# A minibinder at the strand edge of Rpo8

The target was Rpo8, a subunit of the DNA-directed RNA polymerase of the archaeon Fervidicoccus fontis. Its site consisted mainly of beta strands and their adjoining loops, with a short helical stretch. A 91-residue minibinder paired its second strand with a target strand through backbone hydrogen bonds, while its first helix, other strands and loops touched the surrounding surface.

Target sequence: MKWEYLEIVDTKPSIIPTITIITARNEKIELTFEVSEKFGISYKKGEKIFLEFSREKIKPSSSFAFCGKTTLFSIKEEKDNSKVYLFSSGGFIIRLVSRQELQGLNITEDYFFCIDKH

Starting binder sequence: MGYIKIKFNSEKVSDLKLLQEFFEKVDKEIEKLAKKYNIPKLDLNFVINKKKKQLKVFILVDSKSVSEEIYKKLRKDVKKAVKKVFKEVFN

Predicted complex (target, then binder):
Amino acid sequence: MKWEYLEIVDTKPSIIPTITIITARNEKIELTFEVSEKFGISYKKGEKIFLEFSREKIKPSSSFAFCGKTTLFSIKEEKDNSKVYLFSSGGFIIRLVSRQELQGLNITEDYFFCIDKH
Amino acid sequence: MGYIKIKFNSEKVSDLKLLQEFFEKVDKEIEKLAKKYNIPKLDLNFVINKKKKQLKVFILVDSKSVSEEIYKKLRKDVKKAVKKVFKEVFN
Repeated sequence: MKWEYLEIVDTKPSIIPTITIITARNEKIELTFEVSEKFGISYKKGEKIFLEFSREKIKPSSSFAFCGKTTLFSIKEEKDNSKVYLFSSGGFIIRLVSRQELQGLNITEDYFFCIDKH
Repeated sequence: MGYIKIKFNSEKVSDLKLLQEFFEKVDKEIEKLAKKYNIPKLDLNFVINKKKKQLKVFILVDSKSVSEEIYKKLRKDVKKAVKKVFKEVFN
């Protein structure tokens, strides 16, 4: 599953030193993810990014890609019927808010992700 | 949280087939090492920079789950394993 043209709307420091929290959104989802400043990849407000999840493959597609393996550990419904999906990769959280329920996602399962710049 | 960082340079870092093979082999190796050190899980992240022909590999470790002594041994074993897989796949 893939979401394109997520505009970075916020970057802010985490309570945990050296960690930055990035928020990006499009018409369908809001993505919040964490990176270490030591990863050497910069995210700036206004930049467009792509997110892809896959069960079996990493799929980097741009000149700069942040990829990994993450575990779905929480699915919650908000008051406006949007779904909140929380993934963890070694304690780095990926938070995905979707207006539509995402199919084929199961708690405790691992997913490959890539976050590409465009 | 903690991580073990390994950096590689290769003209082939944009080759998806090689990246996938590398990821799969590294993932298997860190599973073996997690079992060896009685760690619930080690997670794999990486950053690809095609312009610099660079692959940065991060093995994520919950620093609260390991002693400093075990972490030093784990770091050595992880770096050795990841470097071996890189040679097998990219060289």

All structures and binding effects described here were computed predictions, not experimental measurements. Each mutant carried a single substitution in the working design, meaning the best design up to that point. Target residues are labelled as such, and all others belong to the binder.

## The aromatic contacts and the end of strand 2

The first mutant, N to D at position 49, brought a predicted gain in complex formation. N49, in strand 2, lay against target F64, and aspartate did the same, while F23 lost its contact with target K69. Aspartate adds a negative charge with little change in shape, but the contacts did not explain the gain. D49 was carried forward in the working design.

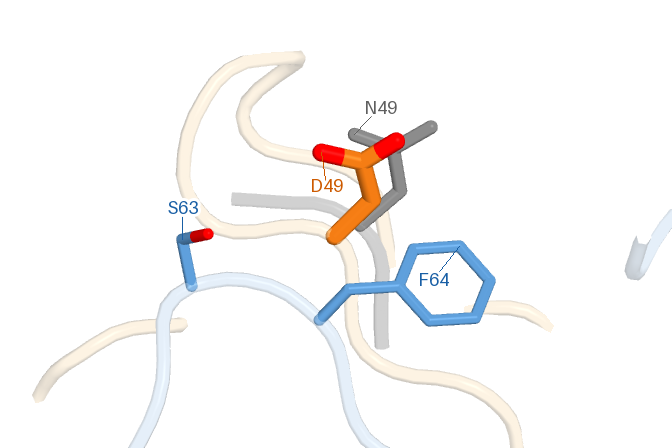
N to D at position 49, with the old side chain in gray, the new one in orange, and target S63 and F64 in blue. Throughout, dashed lines are the polar contacts of just the one model drawn; some don't hold up in repeat predictions, and the text doesn't count them.

With F to W at position 23, the binder's modelled hold was looser. In the working design, this helix 1 residue rested on target F112. Tryptophan kept that contact and also reached target K57, I58, C67 and G68, but Q20 lost its hydrogen bond to the backbone of target I58, and F46 came away from that same residue. The larger ring may have won its contacts by displacing its neighbors.

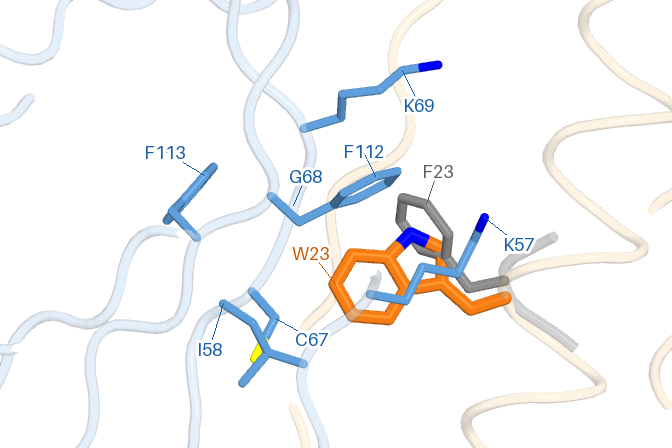
F to W at position 23, with target K57, I58, C67, G68 and F112.

It seemed that F to V at position 58 left predicted affinity far lower. F58 had extended from strand 3 to target K38 and F39, in the helical stretch, and with valine the complex could not be modelled reliably. The short, branched side chain probably could not cover the surface that the ring had.

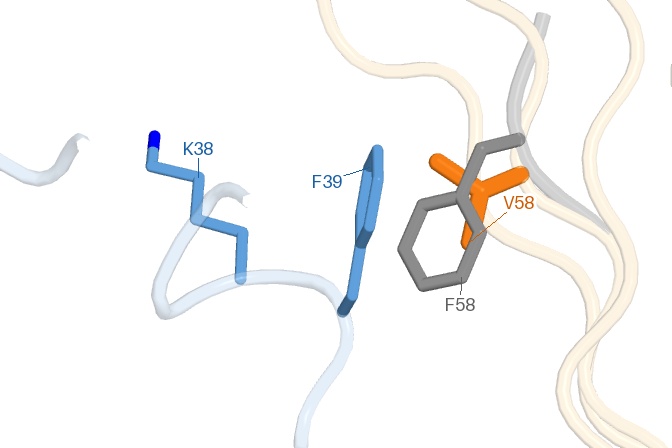
F to V at position 58, beside target K38 and F39.

For F to S at position 46, the computed change in binding was a large decrease. F46, in strand 2, had touched target I58 and C67 and shared a backbone hydrogen bond with the latter. The mutant had no dependable placement on the target. Serine can make the same backbone bond, so the missing hydrophobic ring was the likelier cause.

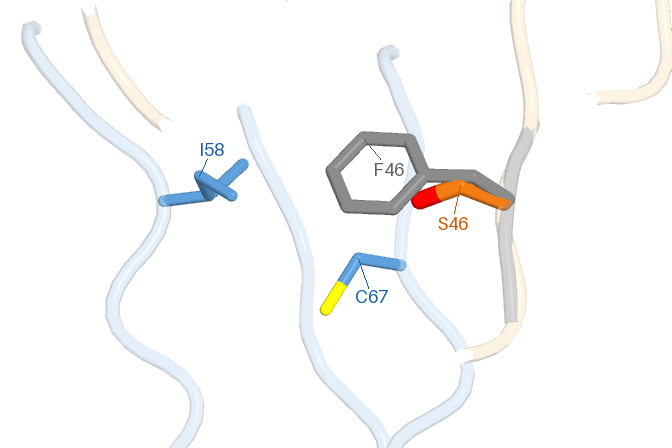
F to S at position 46, overlaid on the earlier design's pose, with target I58 and C67.

The predicted effect of K to R at position 51 was essentially null. This loop lysine lay against target S63, which arginine only grazed. Both side chains are long and positively charged, which may have made them interchangeable here. The working design kept K51.

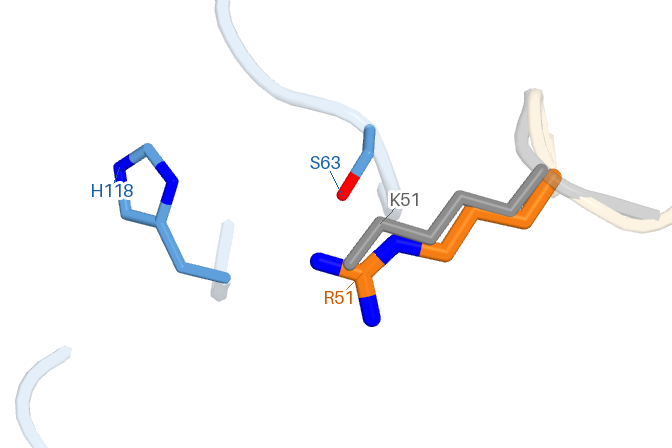
K to R at position 51, near target S63 and H118.

The substitution F to Y at position 23 meant a loss in predicted complex formation. Tyrosine retained the contact with target F112, added one with target I58, and hydrogen-bonded to the backbone of target K69. One possible reading is that the new bond did not repay the cost of taking a hydroxyl group out of water.

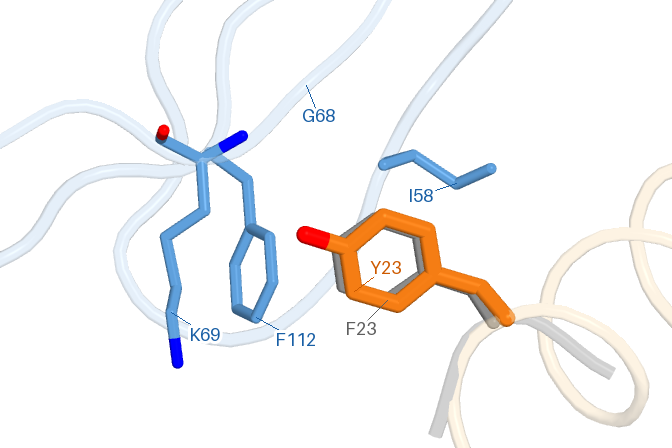
F to Y at position 23, among target I58, G68, K69 and F112.

Changing F to M at position 58 made the modelled hold much looser. Methionine still touched target F39 but no longer target K38. Elsewhere, N45 lost its hydrogen bond to target S89 and I48 left target P60. Taken with the valine mutant, this suggested that hydrophobic character alone was insufficient and that the broad, rigid ring mattered.

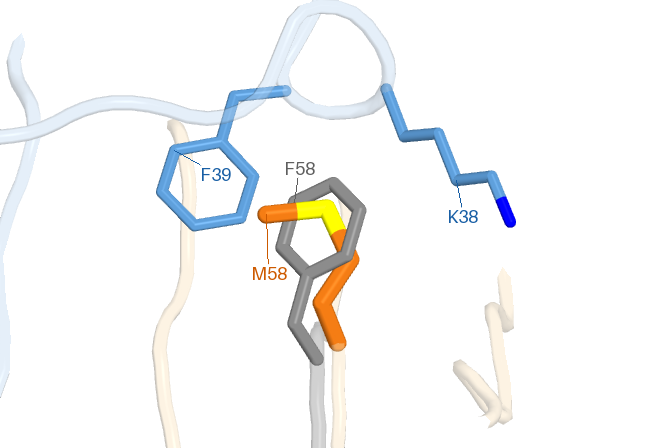
F to M at position 58, beside target K38 and F39.

## The middle of strand 2 and the face of helix 1

N to L at position 45 appeared to leave predicted affinity far higher. The strand 2 asparagine had touched target F66 and hydrogen-bonded to target S89. Leucine gave up that bond and settled among target F39, F66 and F113, while Y3 also gained contact with target F39. A nonpolar side chain probably suited this cluster of aromatic rings much better than an amide did. L45 joined D49 in the working design.

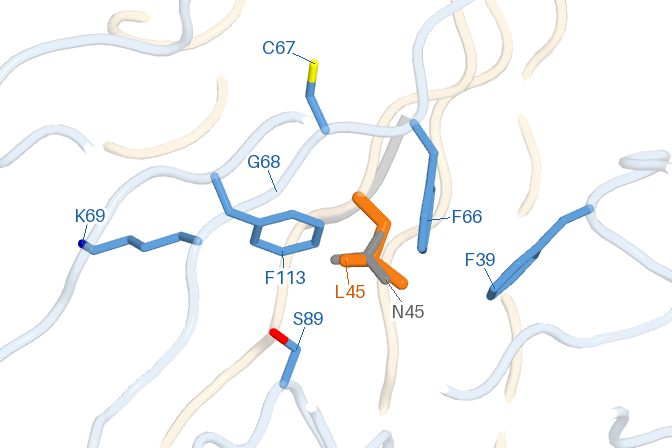
N to L at position 45, with target F39, F66, S89 and F113.

For L to W at position 19, computed binding showed a large decrease. L19, in helix 1, had only brushed target I58 and P60, whereas tryptophan pressed against target K59, P60 and C67. Meanwhile, both the Q20 hydrogen bond and the F23 contact with target I58 disappeared. The added bulk may have shifted how the helix sat.

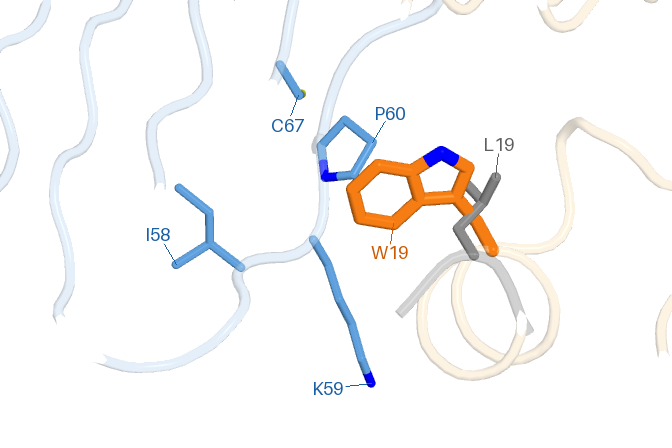
L to W at position 19, with target I58, K59, P60 and C67.

F to L at position 23 had an unfavorable effect on predicted binding. In the current working design, F23 lay against target I58, G68, K69 and F112, but leucine made no lasting contact with the target. It was presumably too small to span this patch, which appeared to fit phenylalanine better than any of the three replacements.

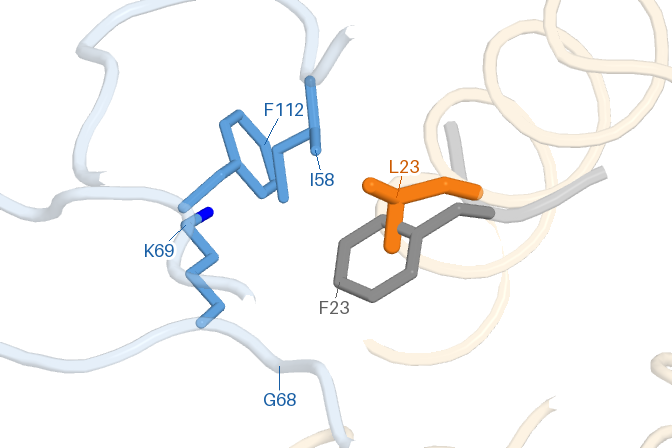
F to L at position 23, among target I58, G68, K69 and F112.

The consequence of Q to L at position 20 was a large predicted loss in complex formation. From helix 1, glutamine had leaned on target K57 and hydrogen-bonded to the backbone of target I58. Leucine touched both residues, but its side chain could not form that bond and may have left a polar backbone group without a partner.

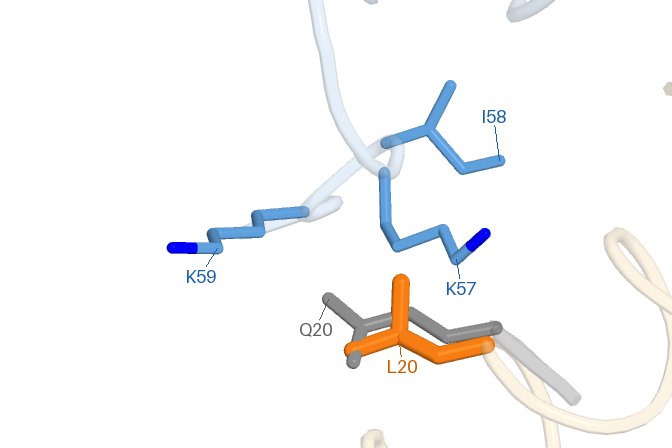
Q to L at position 20, beside target K57, I58 and K59.

With F to Y at position 46, the expected hold on the target was much looser. The backbone hydrogen bond to target C67 survived, but the ring now rested on that residue instead of target I58. Y3 also lost target S36 and F92, and Q20 lost target K57. The extra hydroxyl may have fitted poorly in this largely nonpolar space and nudged the binder aside.

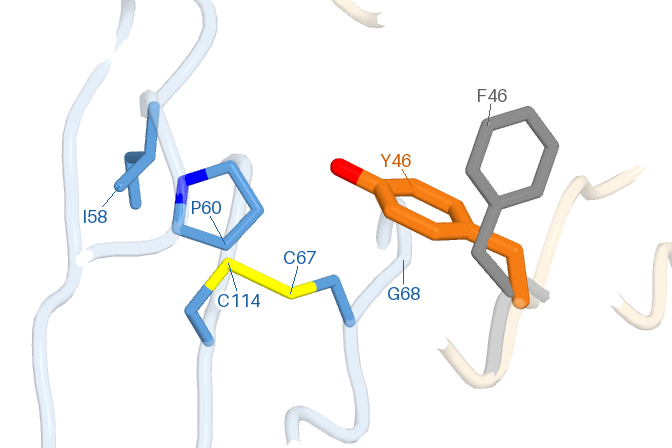
F to Y at position 46, with target I58, P60, C67, G68 and C114.

It seemed that L to G at position 19 left computed affinity far lower. The faint contacts with target I58 and P60 gave way to no persistent contact, and a new salt bridge between E31 and target K69 did not compensate. With so little direct contact lost, the cause may have been internal to the binder, since glycine destabilizes helices and offers no side chain to support its neighbors.

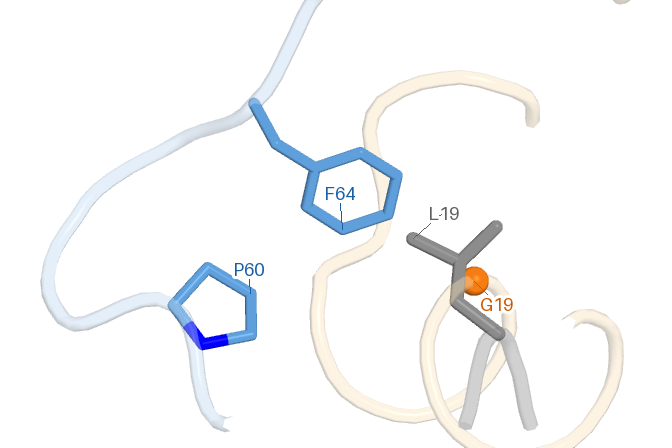
L to G at position 19, near target P60 and F64.

## The paired strands and their flanking loops

For D to E at position 27, the predicted change in binding was a decrease. Both acids reached from helix 1 to touch target K69 and form a salt bridge with it. Elsewhere, Y3 lost target F39 and F46 gained target C67. The local contacts did not explain the preference for the shorter side chain.

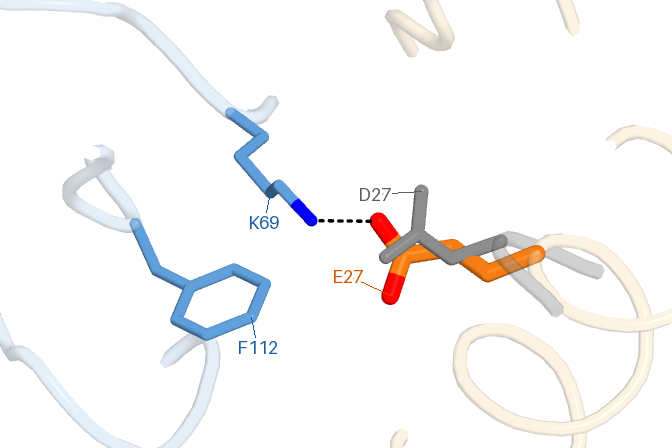
D to E at position 27, with target K69 and F112.

K to T at position 50 was strongly unfavorable for modelled binding. In the loop after strand 2, K50 had lain along target S62 and S63, hydrogen-bonding to the backbone of the first and pairing its own backbone with the second. No convincing bound arrangement emerged for threonine. A short, branched residue may have lacked the reach or altered the loop's shape.

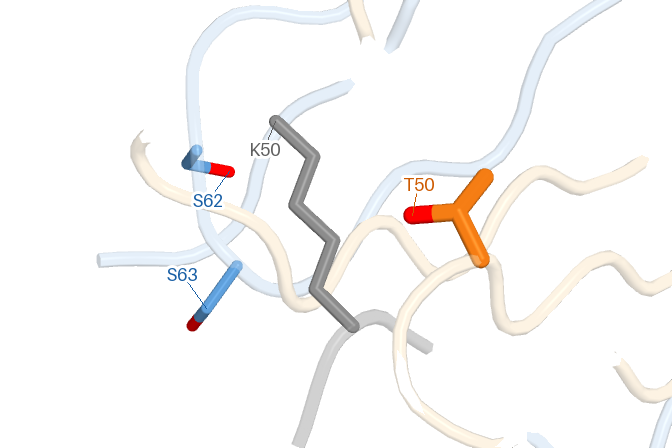
K to T at position 50, overlaid on the earlier design's pose, with target S62 and S63.

L to V at position 60 brought a predicted loss in complex formation. This strand 3 leucine had touched target F92, and valine touched both target G90 and F92. M1 and L45 also gained contact with target F92, while Y3 lost target F39. These mixed changes offered no clear explanation.

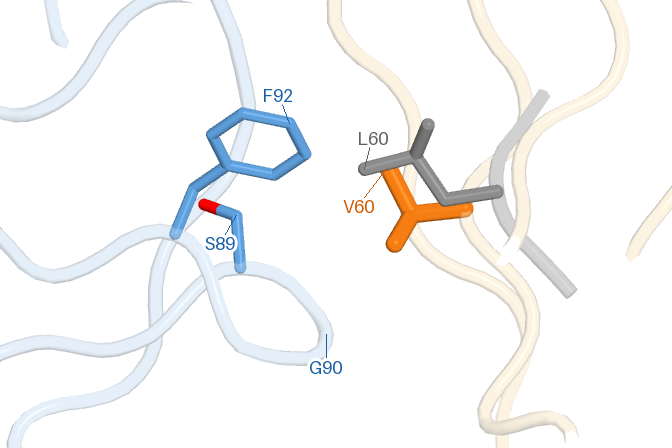
L to V at position 60, beside target S89, G90 and F92.

Changing Q to R at position 20 left the computed hold much looser. Arginine kept the hydrogen bond to the backbone of target I58 but lay against target K59 instead of K57, and Y3 lost target S36, F39 and F92. The bond alone was evidently not enough. A longer, positively charged side chain was probably a poor match between two target lysines.

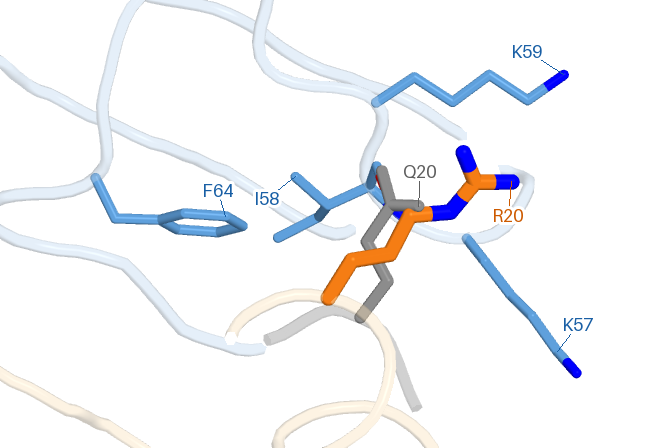
Q to R at position 20, with target K57, I58, K59 and F64.

L to Y at position 60 appeared to leave predicted affinity lower. Like valine, tyrosine added target G90 to the existing contact with target F92, and L45 also reached target F92. The contacts again gave no clear cause, though losses with both a smaller and a larger residue suggested that leucine's shape suited the space.

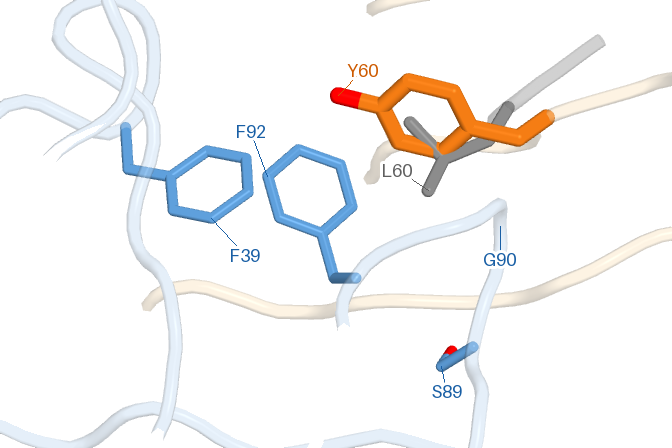
L to Y at position 60, with target F39, S89, G90 and F92.

For F to I at position 46, modelled binding showed a large decrease. F46 had rested on target I58 while its backbone paired with target C67, and the isoleucine mutant could not be placed with any certainty. Alongside serine and tyrosine, this pointed to a need for a flat, wholly nonpolar ring.

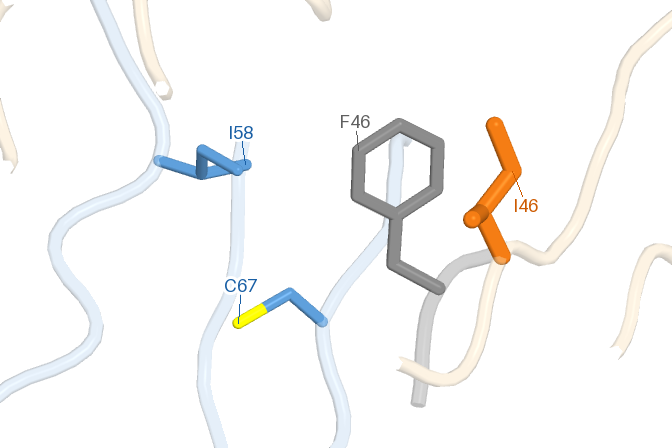
F to I at position 46, overlaid on the earlier design's pose, with target I58 and C67.

## The interface as a whole

The best design carried two substitutions, N to D at position 49 and N to L at position 45, with the latter giving the larger step. It was predicted to bind far better than the starting design, and its interface was modelled with confidence.

Final binder sequence: MGYIKIKFNSEKVSDLKLLQEFFEKVDKEIEKLAKKYNIPKLDLLFVIDKKKKQLKVFILVDSKSVSEEIYKKLRKDVKKAVKKVFKEVFN

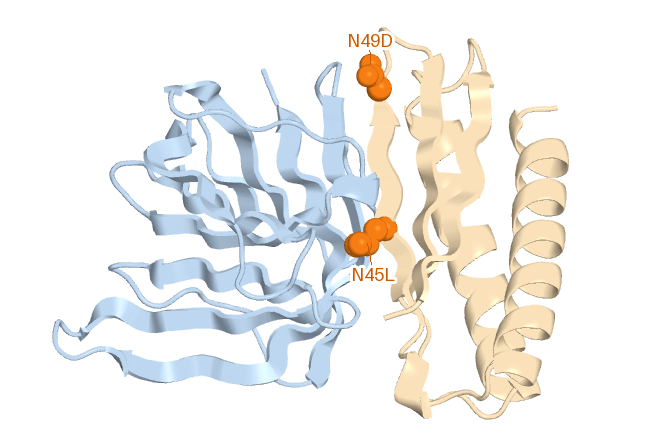
The final complex, with the target in pale blue, the binder in pale orange, and the substituted side chains L45 and D49 as orange spheres.

The predictions favored a binder whose strand 2 paired, through the backbones of L44, F46 and I48, with target K69, C67 and A65. On that framework, they favored leucine at 45 among target F39, F66 and F113, and phenylalanine at three places: 46 against target I58, 58 against target K38 and F39, and 23 beside target F112. Leucine was preferred at 19 and 60 over both the smaller and the larger residues tried.

Among polar positions, the predictions favored a neutral hydrogen-bonding glutamine at 20, aspartate at 27 opposite target K69, aspartate at 49, and lysine at 50 along target S62 and S63. Position 51 accepted lysine or arginine. They argued against removing any of the three phenylalanine rings, adding a hydroxyl at 23 or 46, putting leucine or arginine at 20, and placing tryptophan at 19 or 23, where new contacts came at the expense of existing ones.